Changes to a minibinder against COQ4

The target was the ubiquinone biosynthesis protein COQ4 from Flavobacterium.

Target sequence: MISIIQQLKTLKVTGGIIWLLEFIHGKNYLTPKLNYLRTLQLGTVGREVAEMLDSKQYRLIPKFENHDLKHIVLEYEMSMKDEIRMQAYLIGNGNFTFPCLIFFSLGTFYPSIWKDLLNEYKQGKTTKSIHFLTLDDCMELKLIDIKNEYGRRKITN

Starting binder sequence: MKKKILRKLADEWYYKSKKFIKNFEEGVKDEGDEDTKDFIKILKKISKNFSSYLKDFIDELDDDD

Computed backbone of the complex, before any changes:
Amino acid sequence: MISIIQQLKTLKVTGGIIWLLEFIHGKNYLTPKLNYLRTLQLGTVGREVAEMLDSKQYRLIPKFENHDLKHIVLEYEMSMKDEIRMQAYLIGNGNFTFPCLIFFSLGTFYPSIWKDLLNEYKQGKTTKSIHFLTLDDCMELKLIDIKNEYGRRKITN
Amino acid sequence: MKKKILRKLADEWYYKSKKFIKNFEEGVKDEGDEDTKDFIKILKKISKNFSSYLKDFIDELDDDD
Repeated sequence: MISIIQQLKTLKVTGGIIWLLEFIHGKNYLTPKLNYLRTLQLGTVGREVAEMLDSKQYRLIPKFENHDLKHIVLEYEMSMKDEIRMQAYLIGNGNFTFPCLIFFSLGTFYPSIWKDLLNEYKQGKTTKSIHFLTLDDCMELKLIDIKNEYGRRKITN
Repeated sequence: MKKKILRKLADEWYYKSKKFIKNFEEGVKDEGDEDTKDFIKILKKISKNFSSYLKDFIDELDDDD
């Protein structure tokens, strides 16, 4: 999230987009929930979300919980290019959540990945829809099981 | 933060999304397959209501001081 804001600033995007992202990212934290996720066993969905957020010094933000879940399950990095790639995948997968739409408009700044976006869309059409999966429903479940059901590629031990 | 200001900024983001879709369609026009056509149709449909979708999201936020 913070890295995304820095990348937007270096592209000289209008202040409105940057301000909105800083508003969403920086103001309304779900700290008690993040603390609970930190207590879960390694390898659970919730613990892996907490590890990802802590490794980047990010916070758990309202309305973005299921967005962060998708990064872990679908194995997209937190880079700007991967945020946009994930949106294309989710559109193919049937996912129309409002946080996903925020990142959609950023594709203008990354023409080098536009054919990747088409491939991500096609891949999303072929996998089980992750649209209704929520962090609350799966945070205590094993991540490998969730990836085998909803992931972009089959995970083998 | 005042939601009225955020809604004005949503219109600016709508303009950016229209630009993206126009340039993207031009950039992939030679792909020609059905999935490419469907993707473009979905993007255009989303774009028609992009400002409204973003404004609905903003209205769900708690920003009273």

All structures and binding outcomes described here were computed predictions, not measurements.

The first step, F24L in the binder's first helix, was predicted to weaken binding. F24 had rested against target W114 and L117, whereas the leucine variant could not be placed reliably. Leucine is hydrophobic too, so the flat aromatic ring probably mattered. The starting sequence remained the working design.

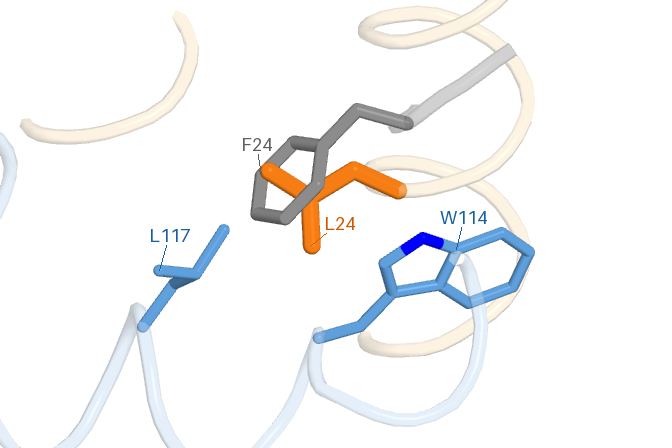
F24L beside target W114 and L117, with the old side chain gray, the new one orange and target residues blue. Each close-up shows one of several predicted models, with close polar atoms joined by dashes; only those that persist from model to model count as bonds in the text.

Pairing F24I with D35T was predicted to weaken binding greatly, and neither was kept. The ring at 24 was again missing, and the second helix lost the carboxylate that had formed a salt bridge with target K125. No dependable complex emerged, and the cost of each change could not be separated.

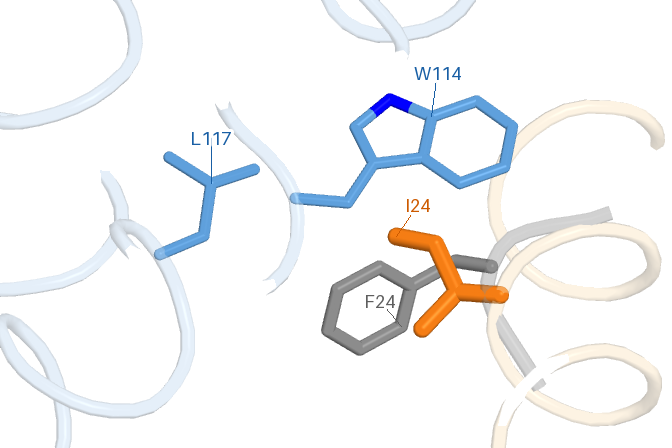
F24I near target W114 and L117, with the variant laid onto the earlier pose.

G27F, in the first helix, was predicted to strengthen binding. Glycine had only grazed target K115, while phenylalanine lay against both W114 and K115. The added ring probably covered exposed surface on the indole and the lysine's hydrocarbon stem. Although binder F39 lost contact with target A88, G27F entered the working design.

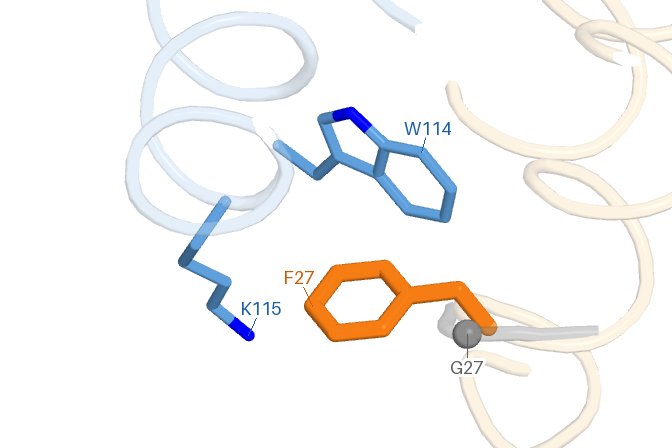
G27F with target W114 and K115.

W13F left predicted binding about the same. In the first helix, tryptophan had touched target I102, S105 and L106 and formed a hydrogen bond to S105; phenylalanine merely brushed I102 and S105. The larger ring and its hydrogen bond apparently added little. The working design kept W13.

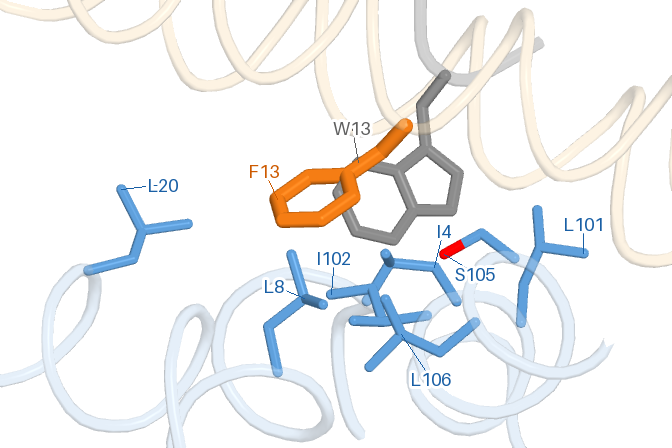
W13F among target residues including I102, S105 and L106.

Together, F20H and D35N were predicted to weaken binding and were dropped. F20, in the first helix, had contacted target F104, G107, T108 and W114; histidine met P111 and W114 as the binder shifted. N35 stayed against target K122 and K125 but lacked the salt bridge. Either the more polar ring or the lost charge could have been responsible.

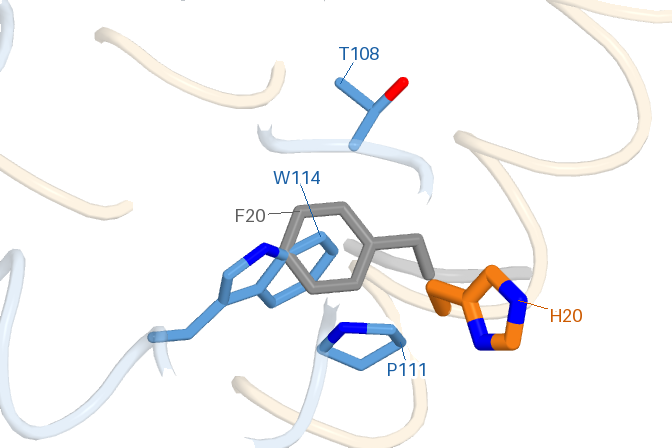
F20H with target T108, P111 and W114, the old binder laid onto the new pose.

N23D with K55N made no appreciable difference to predicted binding and was not adopted. Aspartate, similar in shape to asparagine, preserved the contact with target W114. Position 55, in the second helix, had no lasting partner on the target in either form.

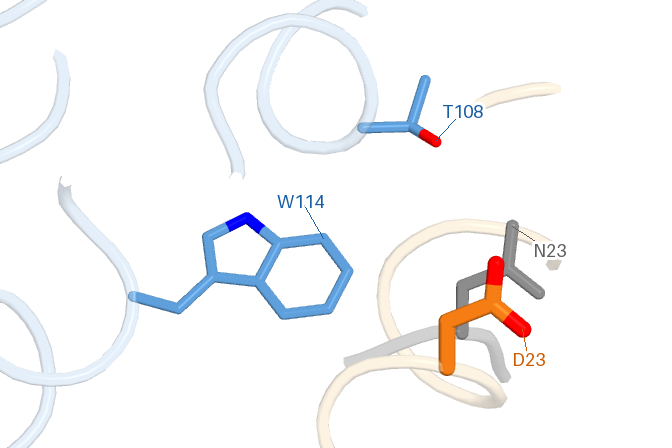
N23D beside target T108 and W114.

The next step combined F24M, D35V, D38I and L43Y, and was predicted to weaken binding sharply. It removed the ring at 24 and the acidic groups paired with target K125, and put a bulkier, partly polar side chain where L43 had met target F104. The discarded variant had no reliable placement to show which change mattered most.

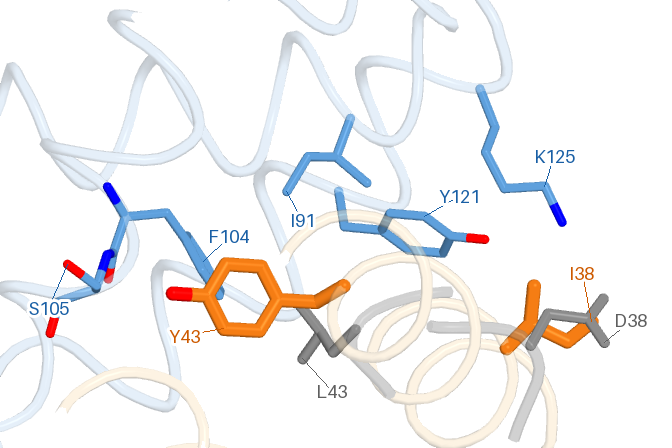
L43Y and D38I near target F104, Y121 and K125, with the variant laid onto the earlier pose.

F20V alone was predicted to weaken binding. Of the phenylalanine's target partners, F104, G107, T108 and W114, valine retained only G107, and the binder moved. Taken with the histidine variant, this suggested that the site favored a large nonpolar ring able to span the patch. F20 stayed.

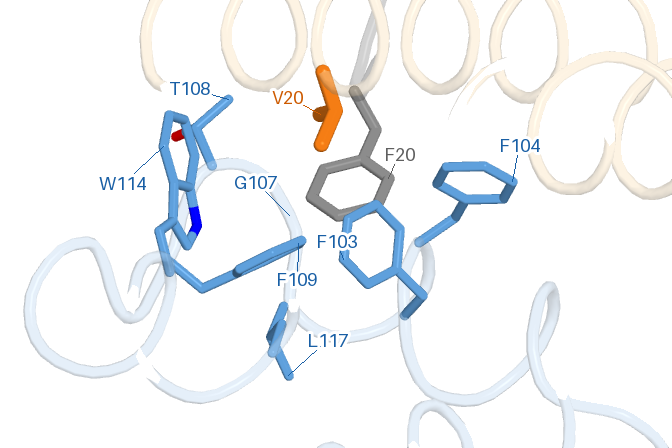
F20V among target residues including F104, G107, T108 and W114.

With K2E, I5M, E12A and D38N, predicted binding was essentially unchanged, and the set was not kept. The changed first-helix positions had made little or no target contact. N38 gave up the salt bridge to target K125 and only skimmed Y121 and K125 in a shifted pose, suggesting that this bridge was dispensable.

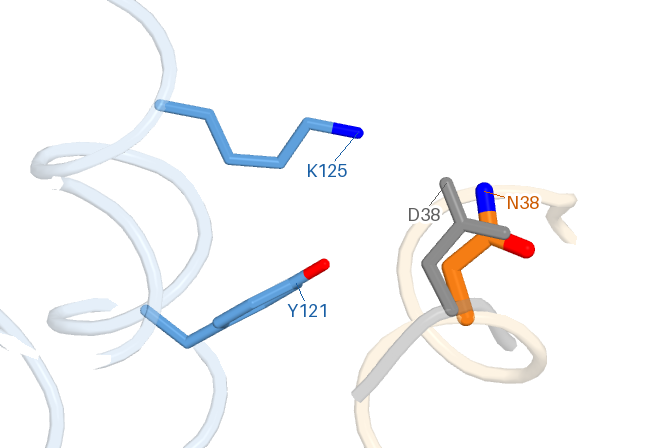
D38N with target Y121 and K125, the old binder laid onto the new pose.

E12N, F27L, F39V and L54M were jointly predicted to weaken binding severely and were set aside. F27 had covered target W114 and K115, F39 in the second helix had nestled among target I91, F104, L118 and Y121, and L54 had met target F98 and I102. Replacing both rings with smaller side chains plausibly undid much hydrophobic packing, but the new arrangement was too uncertain to confirm it.

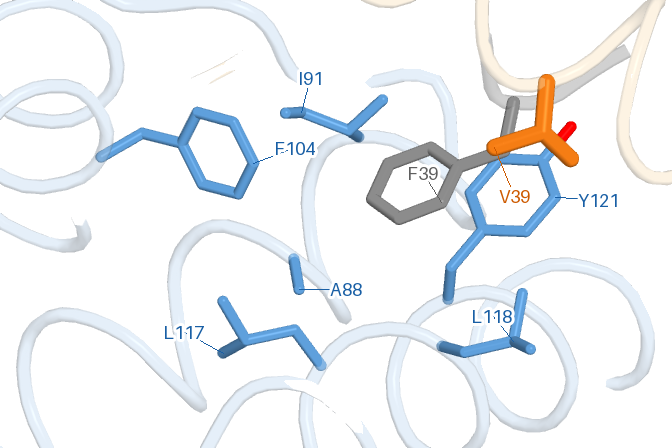
F39V near target I91, F104, L118 and Y121, with the variant laid onto the earlier pose.

W13F returned alongside Y14D, and predicted binding held roughly level. This time F13 touched target L20 in place of the tryptophan's partners I102, S105 and L106, while position 14 made no persistent contact before or after. Both changes seemed tolerated, but neither was carried forward from this step.

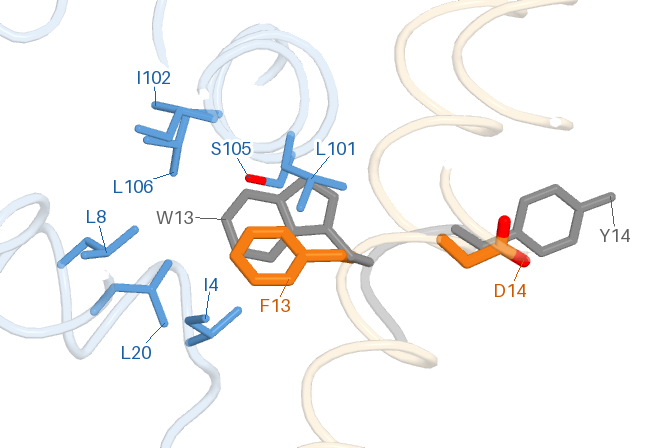
W13F and Y14D with target residues including L20, I102, S105 and L106.

Combining F27W, D33A, F39L and I46V was predicted to weaken binding greatly, so the working design stood. Alanine removed the charge that had linked the binder's loop to target K122. Positions 39 and 46, both previously against target I91, became smaller, while the ring beside target W114 grew. With no trustworthy model of the complex, the cause remained unresolved.

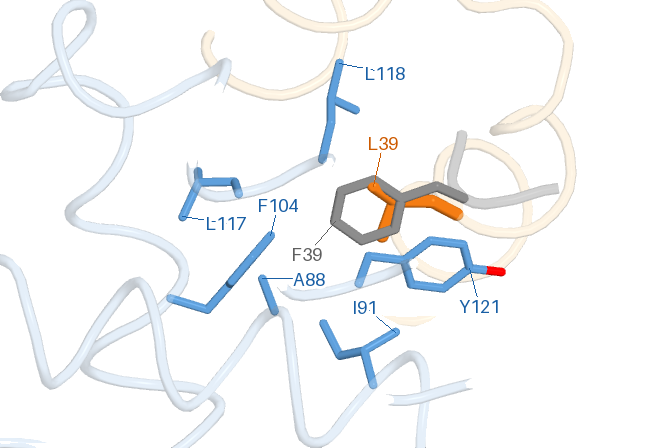
F39L among target residues including I91, F104, L118 and Y121.

R7E and F57L were predicted to strengthen binding, and both joined the working design. Position 7 had no stable target contact in either form. Late in the second helix, F57 had touched target F98, whereas L57 met target I24. The binder also shifted, bringing its W13 against target L101 and F104 and its S17 against F104. Leucine may have allowed better seating, though the charge reversal at 7 could also have contributed.

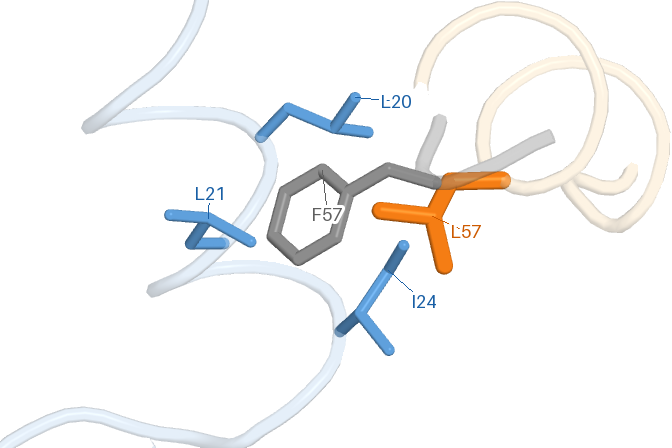
F57L with target L20, L21 and I24, the old binder laid onto the new pose.

K2L, near the binder's N terminus, had little effect on predicted binding and was not retained. Both side chains leaned on target W19, so lysine's hydrocarbon stem perhaps already supplied what leucine could offer.

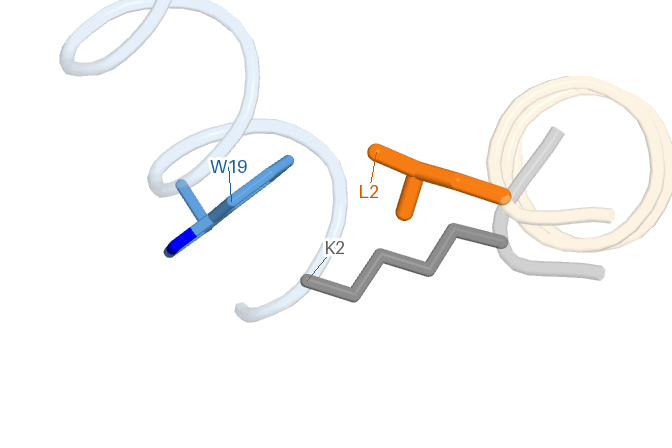
K2L beside target W19.

The pair L6Q and T36W was predicted to weaken binding by a wide margin and was dropped. In the first helix, L6 had contacted target W19 and L20; glutamine kept only W19. In the second, W36 touched target L118 as threonine had. A polar amide on a hydrophobic patch, or excess bulk at 36, might have been costly, but the modest contact differences did not explain so large a loss.

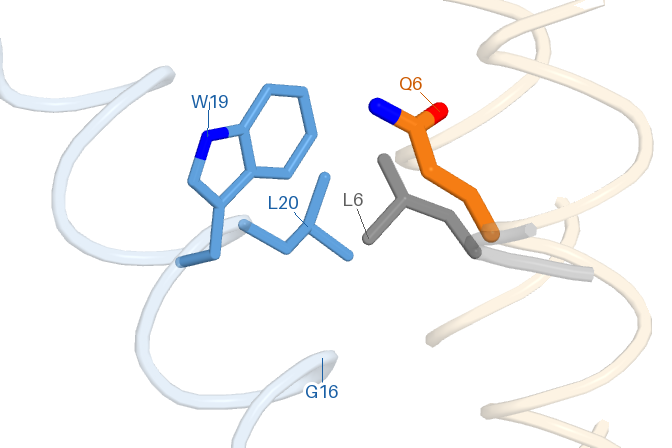
L6Q with target G16, W19 and L20.

L6W with F24W was predicted to weaken binding greatly as well, and was not kept. No credible bound arrangement remained. Tryptophan may have been too bulky where L6 had met target W19 and L20, where F24 had met target W114 and L117, or at both sites.

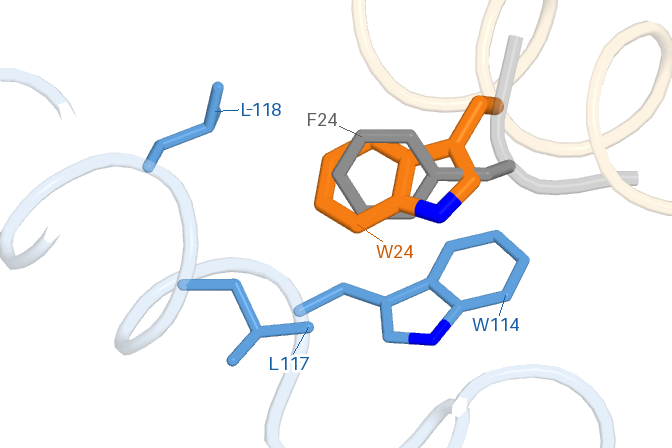
F24W beside target W114, L117 and L118.

A step comprising L6R, D35A, F50V and L54K was predicted to weaken binding and was discarded. As the binder shifted, position 6 let go of target W19 and L20, position 50 of target T97, F98, C100 and L101, and position 54 of target I17. A35 still touched target K122 but could not pair with K125. Charged or shortened side chains probably suited the largely nonpolar patches poorly, though the lost salt bridge may also have counted.

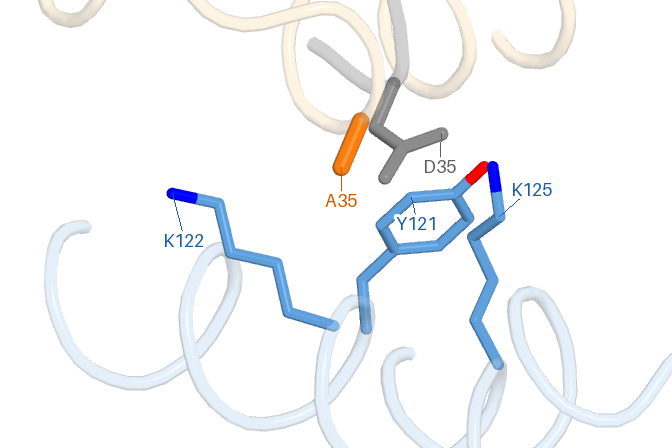
D35A with target Y121, K122 and K125.

W13F, I46G, S47R and D65Q together were predicted to strengthen binding and passed into the working design. F13 kept target L101 and F104 without the hydrogen bond to S105. G46 gave up isoleucine's packing against target I91, F96 and F104, only grazing the latter two. R47 touched target F104 as serine had, and position 65 remained uninvolved. Elsewhere, binder L6 gained target G16 and binder L57 gained target L20, while binder L61 lost target I24. These contacts did not clearly explain the gain, and no single change could be credited.

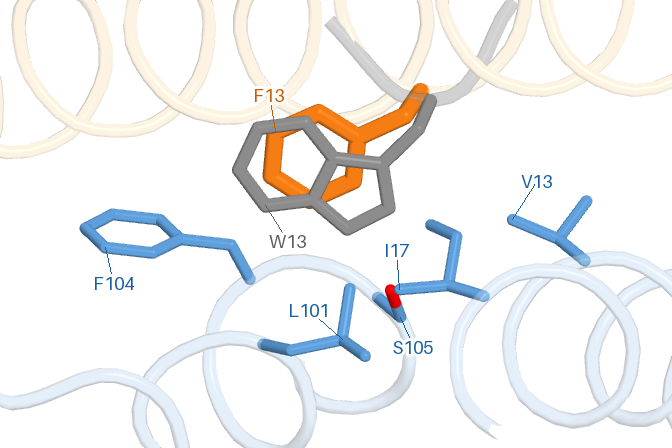
W13F among target V13, I17, L101, F104 and S105.

E12D, F50L, Y53N and L57I were predicted to weaken binding and were not adopted. L50 still met target C100 and L101 and added F104, but positions 50 and 53 both lost target F98. I57 lost target L20 and I24, and D12 lost a faint contact with target V13. Removing the rings around F98 was one plausible cause, and isoleucine's different branching another.

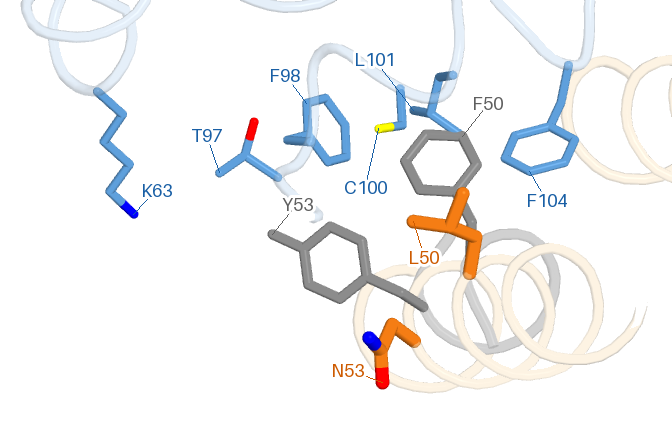
F50L and Y53N with target residues including F98, C100, L101 and F104.

The best design overall carried R7E, W13F, G27F, I46G, S47R, F57L and D65Q. It was predicted to bind far more strongly than the starting design, with a confidently modelled interface.

Final binder sequence: MKKKILEKLADEFYYKSKKFIKNFEEFVKDEGDEDTKDFIKILKKGRKNFSSYLKDLIDELDDDQ

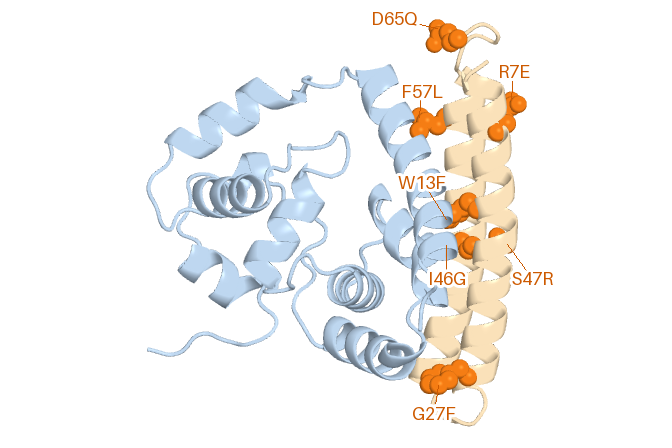
The final complex, with the target pale blue, the binder pale orange and side chains that differ from the start as orange spheres.

The predictions favored a broad hydrophobic face across both binder helices. The clearest evidence was for phenylalanines at binder positions 20, 24 and 27, around target W114, each supported by a single change. Combined changes gave less direct support to binder F39 against target I91, L118 and Y121, binder F50 and Y53 against target F98, and leucines at binder 6 and 57 along target W19, L20 and I24. Acidic binder D33 and D35 complemented target K122 and K125; every variant lacking either was predicted to bind less well, though always with other changes present.

The predictions allowed either tryptophan or phenylalanine at binder 13, and tolerated changes at 2 and 23 and at several positions away from the target. They disfavored trading the central rings for smaller side chains and, less certainly, putting polar or charged residues at 6 or adding tryptophan's bulk at positions already in contact.